# Designing a minibinder for a DUF5753 domain

How does a small protein hold on to an exposed β-strand? The strand's backbone needs hydrogen-bond partners, its greasy side chains need cover, and the charges nearby must be accommodated. That is the problem posed by our target, a DUF5753 domain-containing protein from Dactylosporangium.

Target sequence: MRNFYESPELVVTMDHFVILRPAHVQYRLDFLEGVYVLQHPRSGRTRPAQEIRAQYGVHDVRLFHTSDRQTFGQVRRALIRALEWRAHYATSAEA

Starting binder, 82 residues: HKEITIKTKGVTEKNAEEIIDKIVELAKKLGFDEEIVRKDLTTLLNALKKAGRGYSVEKVFRNENGDTITVILELLSEEELQ

All structures and binding outcomes here are computational estimates, and none has been measured.

The binder's second strand pairs with target Val37 and Gln39, while its second helix lies against target Tyr36 and Leu38. Binder Glu58 and Arg62 form salt bridges with target Arg76 and Glu84. Each mutant is a variant of the parent sequence, meaning the best binder so far.

## 1. Positions 55, 56 and 62

Do tyrosine 55 to threonine, serine 56 to leucine and arginine 62 to glutamine improve complementarity with the target?

Result: No, predicted binding worsens. Tyr55 touches target Leu38, His40 and Pro41, whereas threonine reaches only Leu38. Leu56 keeps the backbone hydrogen bond to target Gln39. Gln62 trades the salt bridge with target Glu84 for a hydrogen bond, and losing that charge pairing may contribute.

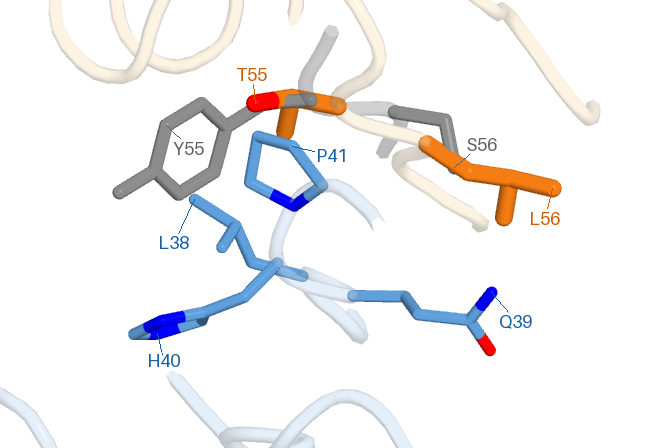
Tyrosine 55 to threonine and serine 56 to leucine beside target Leu38 through Pro41, with old side chains gray, new ones orange and target residues blue. The close-ups each come from a single predicted structure, whose polar contacts are dashed; only those that persist from model to model count as bonds in the text.

## 2. Positions 44, 51 and 58

In the model, do leucine 44 to tyrosine, alanine 51 to valine and glutamate 58 to glutamine tighten or loosen the complex?

Result: They loosen it greatly. Tyr44 still meets target Tyr36 and adds a hydrogen bond to the target's Gly34 backbone, and Val51 stays on target Leu38. Neutral Gln58 preserves the strand pairing but forfeits the salt bridge to target Arg76, a plausible cost.

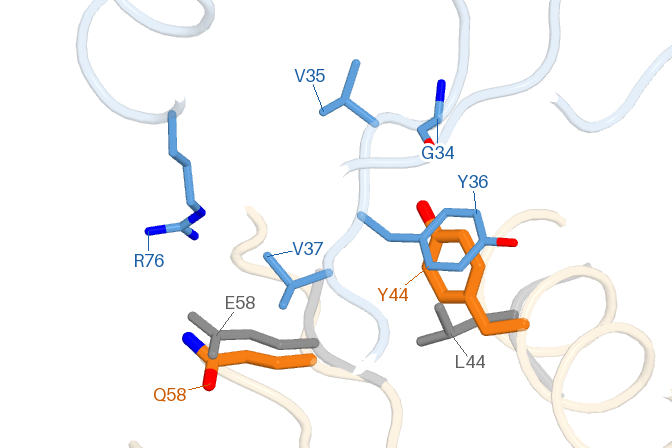
Glutamate 58 to glutamine and leucine 44 to tyrosine, with target Gly34, Tyr36, Val37 and Arg76.

## 3. Positions 50, 55 and 59

Would lysine 50 to glutamate, tyrosine 55 to alanine and lysine 59 to methionine be expected to raise or lower binding?

Result: Raise it, most likely, and this mutant becomes the parent sequence. Lys59 touches only target Gly34, while methionine extends to Val35 and Tyr36, perhaps because an uncharged chain suits that greasy surface. Ala55 retains only target Pro41, so the tyrosine ring appears dispensable. Glu50 makes no consistent contact here.

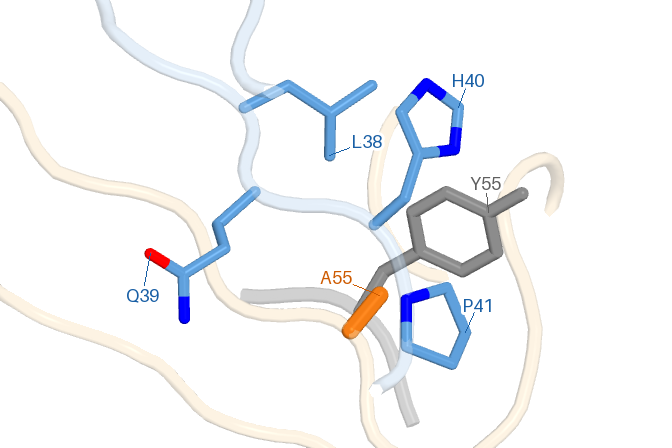
Tyrosine 55 to alanine beside target Leu38, His40 and Pro41.

## 4. Positions 44, 47 and 58

What would you expect leucine 44 to threonine, alanine 47 to methionine and glutamate 58 to alanine to do to binding?

Result: Probably weaken it severely. No reliable bound arrangement emerges, so the new contacts are unknown. In the parent sequence, Leu44 and Ala47 cover target Tyr36 and Glu58 pairs with target Arg76, and this mutant alters both regions at once.

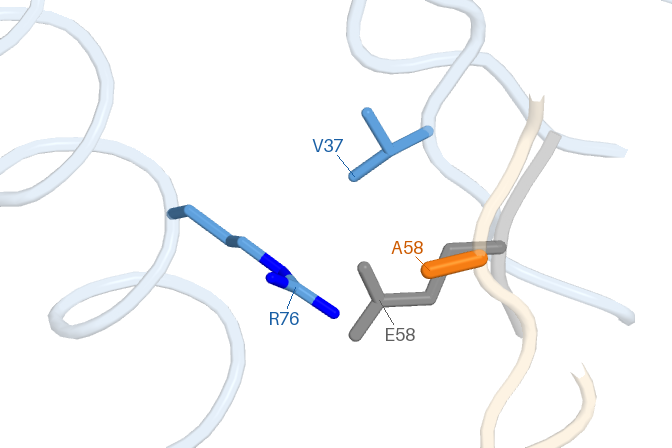
Glutamate 58 to alanine, laid onto the parent's pose, with target Val37 and Arg76.

## 5. Positions 43, 57 and 62

Judge threonine 43 to methionine, valine 57 to leucine and arginine 62 to lysine: does predicted binding drop?

Result: Yes, steeply. Position 43 shifts from target Tyr36 to Gln55, and binder Ala55 loses target Pro41. Yet Leu57 still covers target Tyr36 and Leu38, and Lys62 keeps the bridge to target Glu84. These contacts hardly explain so large a fall.

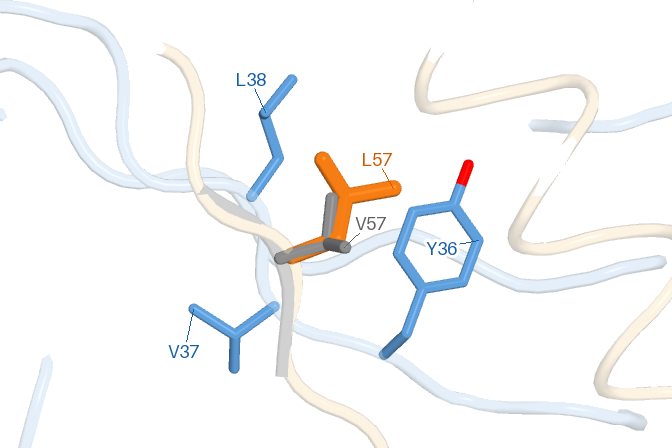
Valine 57 to leucine against target Tyr36, Val37 and Leu38.

## 6. Position 54

Does glycine 54 to leucine improve the modelled fit?

Result: No, predicted binding is much worse. Glycine only grazes target His40 and Pro41. Leucine rests against Pro41, but binder Val57 loses target Tyr36. The added bulk, or the loss of glycine's backbone freedom, may displace the strand.

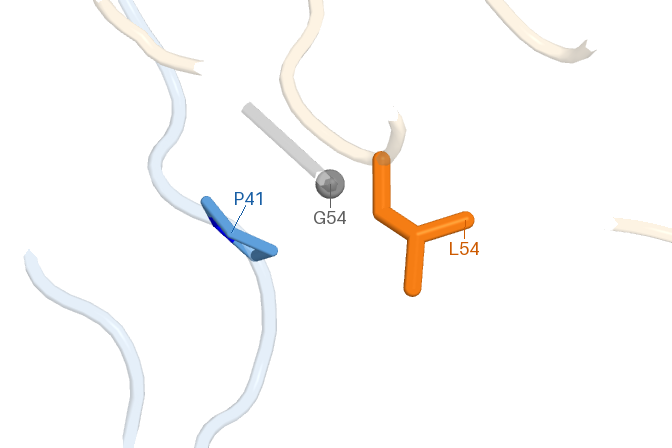
Glycine 54 to leucine beside target Pro41.

## 7. Position 53

Does arginine 53 to methionine tighten or loosen the modelled complex?

Result: Neither appreciably, so the parent sequence stays. Both side chains merely brush target Pro41 from a binder loop, which suggests that this charge matters little.

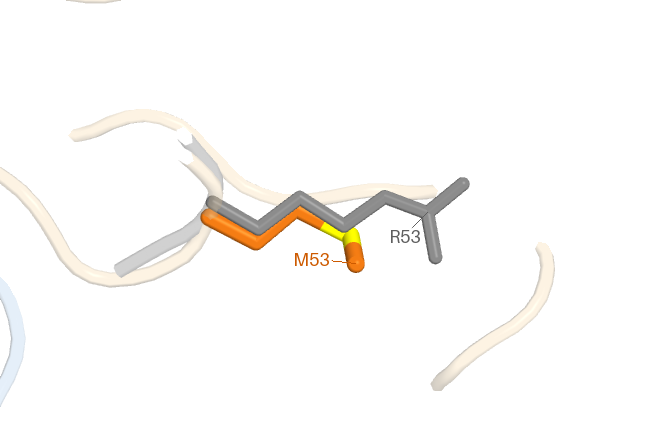
Arginine 53 to methionine, with no target residue close enough to draw.

## 8. Positions 40 and 43

Would aspartate 40 to arginine and threonine 43 to isoleucine be expected to raise or lower binding?

Result: Raise it, most likely, and both substitutions are carried forward. Asp40 scarcely reaches target Gly34, whereas arginine lies against it and forms a salt bridge with target Glu33. Ile43 keeps threonine's contact with target Tyr36 and adds Gln55. Either the charge match or the extra nonpolar surface could be responsible.

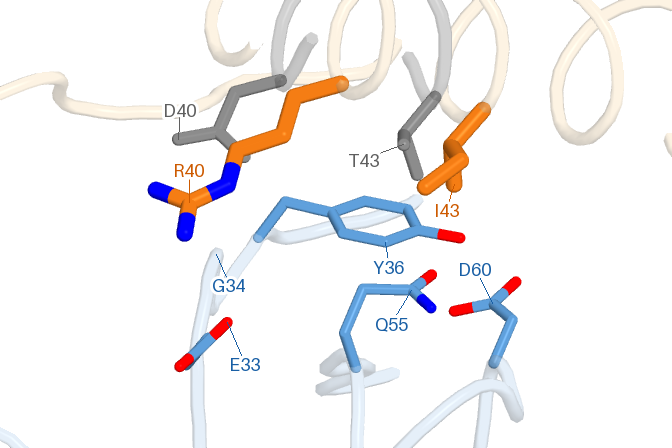
Aspartate 40 to arginine and threonine 43 to isoleucine, with target Glu33, Gly34, Tyr36 and Gln55.

## 9. Positions 55 and 59

What would you expect from alanine 55 to leucine with methionine 59 to tryptophan?

Result: Probably far weaker binding, and the model finds no convincing placement for the binder. Ala55 normally sits on target Pro41, and Met59 on target Gly34 and Tyr36. Size alone is a poor explanation at 55, which once held tyrosine, but tryptophan's rigid ring may fit badly at 59.

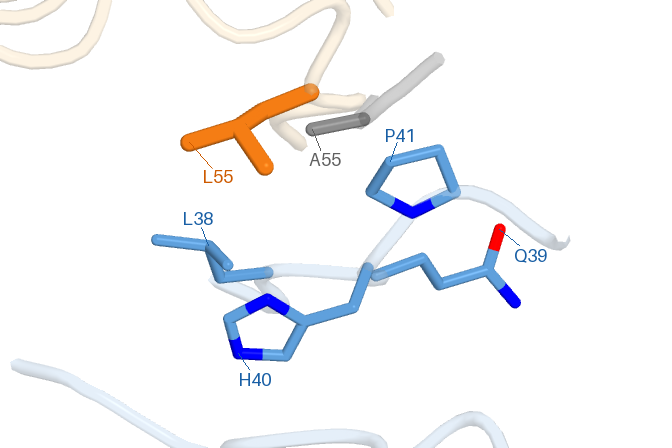
Alanine 55 to leucine beside target Leu38, His40 and Pro41.

## 10. Positions 15, 27 and 81

Judge asparagine 15 to glutamine, alanine 27 to methionine and leucine 81 to asparagine: does predicted binding drop?

Result: No, it holds about steady, and the substitutions are not kept. These positions, in the binder's first helix and its tail, make no lasting target contact before or after.

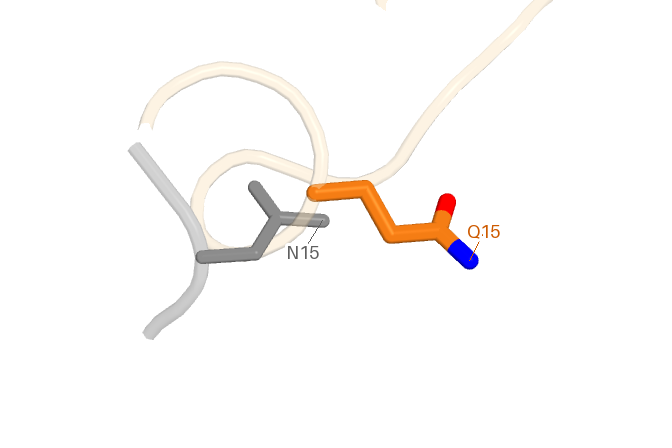
Asparagine 15 to glutamine, with no target residue near enough to show.

## 11. Positions 44, 51 and 59

Do leucine 44 to histidine, alanine 51 to isoleucine and methionine 59 to aspartate improve complementarity?

Result: No, predicted binding worsens. His44 stays on target Tyr36, and Ile51 spreads from target Leu38 to His40 and Pro41. However, Asp59 loses target Gly34, and binder Arg40 loses its bridge to target Glu33. Polar groups may be poor cover for the Tyr36 ring.

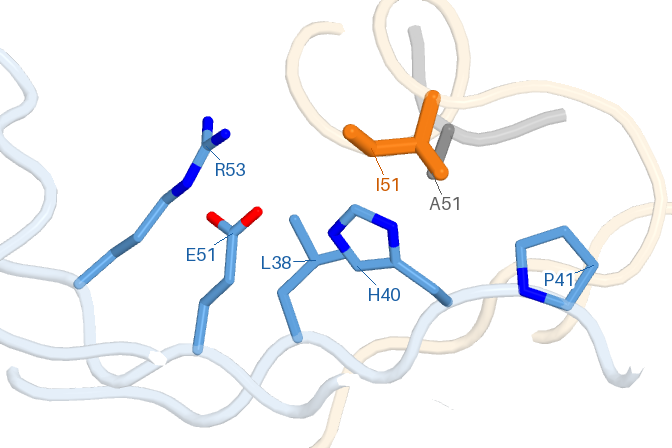
Alanine 51 to isoleucine with target Leu38, His40 and Pro41.

## 12. Positions 45 and 53

In the model, do leucine 45 to phenylalanine and arginine 53 to lysine tighten or loosen the complex?

Result: Neither to any clear degree, and the parent sequence stands. Neither residue at 45 engages the target consistently, and lysine, like arginine, only skims target Pro41.

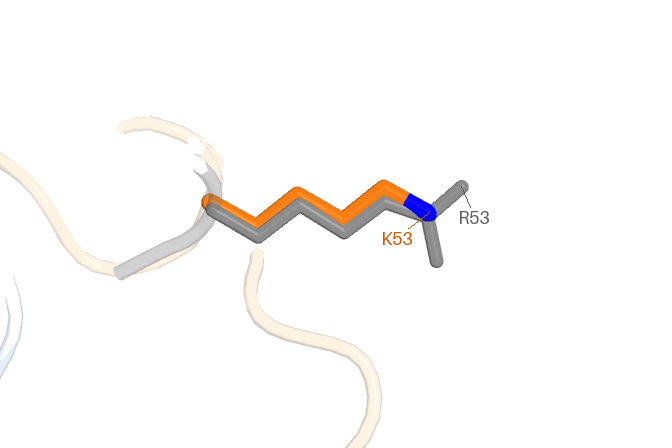
Arginine 53 to lysine, with no target residue in drawing range.

## 13. Positions 44 and 62

Would leucine 44 to glutamine and arginine 62 to phenylalanine be expected to raise or lower binding?

Result: Lower it sharply, most likely. Phe62 nestles against target Ile80, Leu83 and Glu84, but gives up the Glu84 salt bridge. Gln44 puts a polar amide in leucine's place on target Tyr36. The new packing apparently cannot make up for these changes.

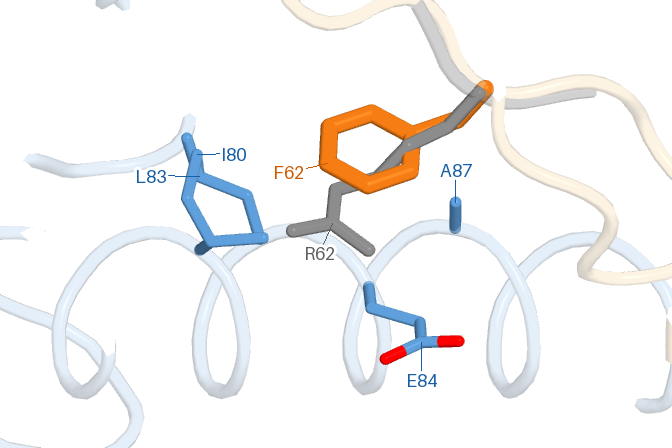
Arginine 62 to phenylalanine, with the old binder laid onto the new pose, beside target Ile80, Leu83 and Glu84.

## 14. Position 76

What would you expect leucine 76 to lysine to do to binding, if anything?

Result: Probably strengthen it, and this mutant becomes the parent sequence. Neither side chain at this binder loop position makes a steady target contact, so the gain has no direct explanation at the interface.

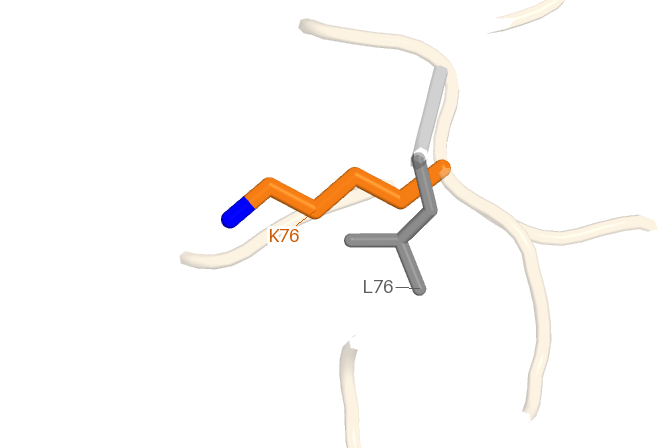
Leucine 76 to lysine, with no target residue close enough to appear.

## 15. Positions 50, 51 and 59

Judge glutamate 50 to aspartate, alanine 51 to valine and methionine 59 to asparagine: does predicted binding drop?

Result: Yes, heavily. In the current parent, Glu50 forms a salt bridge with target Arg53. Aspartate loses it, presumably by being a carbon shorter. Asn59 keeps target Tyr36 but loses Gly34, while Val51 adds target His40 and Pro41 without rescuing the mutant.

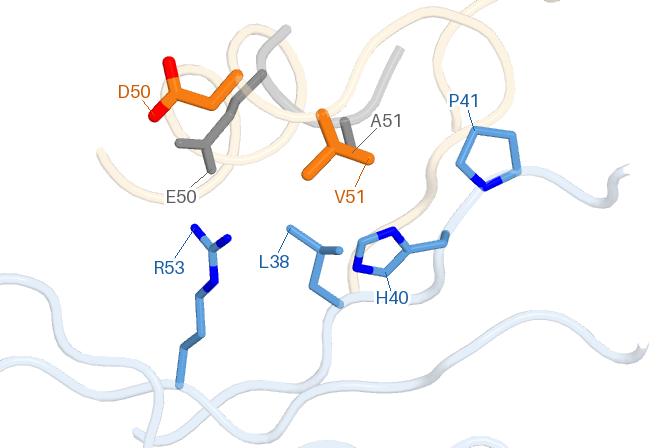
Alanine 51 to valine and glutamate 50 to aspartate, with target Leu38, His40, Pro41 and Arg53.

## 16. Positions 40, 53 and 58

Do arginine 40 to isoleucine, arginine 53 to lysine and glutamate 58 to arginine improve the modelled fit?

Result: No, predicted binding worsens. Ile40 cannot pair with target Glu33, Arg58 brings a like charge close to target Arg76, and binder Arg62 loses its bridge to target Glu84. Lys53 remains peripheral, so mismatched electrostatics seems the likely cause.

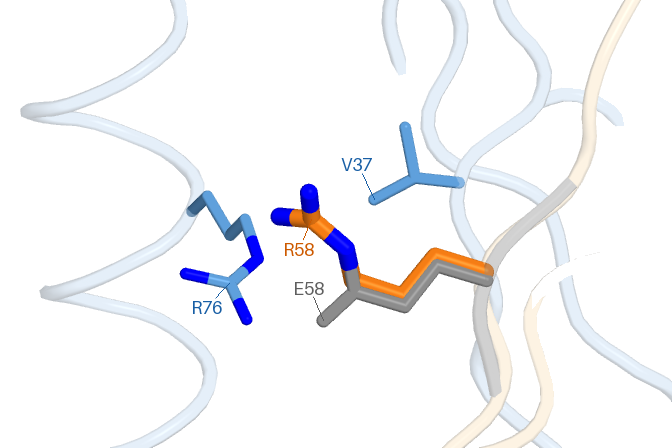
Glutamate 58 to arginine with target Val37 and Arg76.

## 17. Positions 44, 51 and 59

In the model, do leucine 44 to glycine, alanine 51 to serine and methionine 59 to glutamate tighten or loosen the complex?

Result: They loosen it. Gly44 hardly reaches target Tyr36, Glu59 loses target Gly34, and binder Arg40 parts from target Glu33. Ser51 gains a hydrogen bond to target His40, seemingly too little to offset those losses.

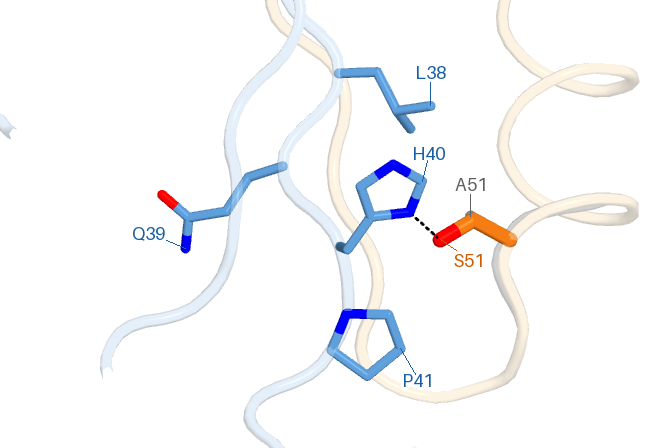
Alanine 51 to serine beside target Leu38 and His40.

## 18. Positions 52, 56 and 62

Would glycine 52 to lysine, serine 56 to glycine and arginine 62 to tyrosine be expected to raise or lower binding?

Result: Lower it, most likely. Position 52 stays marginal to target Pro41, and Gly56 keeps the backbone bond to target Gln39, but Tyr62 loses the bridge to target Glu84. Binder Glu50, Ala51 and Ala55 also lose target Arg53, Leu38 and Pro41 respectively, suggesting that this end of the binder shifts.

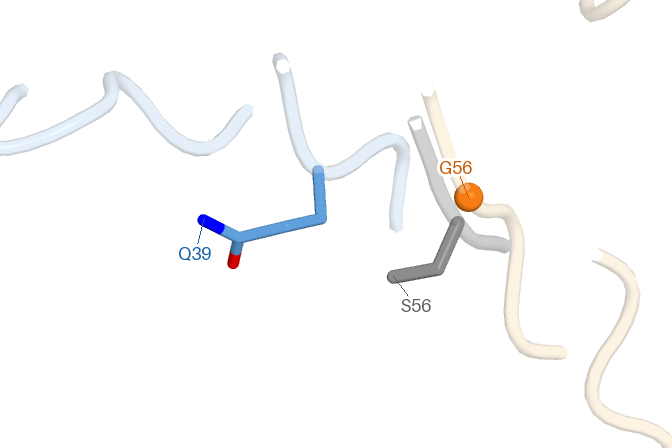
Serine 56 to glycine opposite target Gln39.

## What this target wants from a binder

The best design is mutant 14, which carries Arg40, Ile43, Glu50, Ala55, Met59 and Lys76. Its interface is modelled with confidence, and its predicted binding is far better than the starting binder's.

Final sequence: HKEITIKTKGVTEKNAEEIIDKIVELAKKLGFDEEIVRKRLTILLNALKEAGRGASVEMVFRNENGDTITVILELKSEEELQ

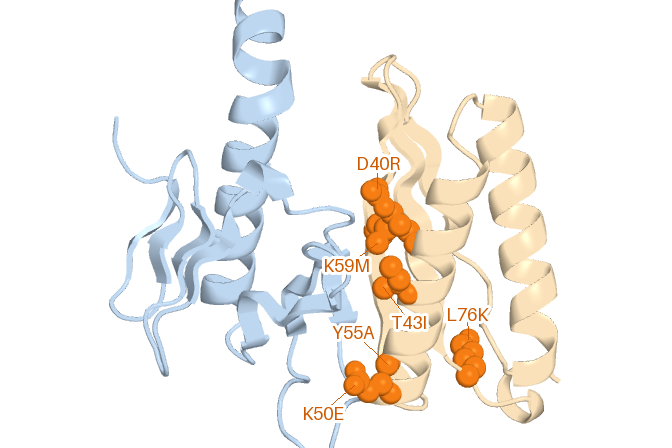
The whole final complex, with the target pale blue, the binder pale orange and side chains that differ from the start as orange spheres.

The predictions favor a binder strand paired through the backbones of positions 56 and 58 with target Gln39 and Val37. Around target Tyr36 and Leu38, they favor nonpolar cover from Ile43, Leu44, Val57 and Met59, with small alanines at 47 and 51, and Ala55 against target Pro41. Around that patch they favor long, oppositely charged partners: binder Arg40 for target Glu33, Glu50 for Arg53, Glu58 for Arg76 and Arg62 for Glu84.

They argue against replacing Gly54 with leucine, putting polar residues at 44 or 59, enlarging Ala51, or removing the charge at 58 or 62. Of these warnings, only the first rests on a lone substitution, and the others are inferred from combinations. Binder position 53 appears tolerant, and lysine at 76 is favored for reasons the contacts do not reveal.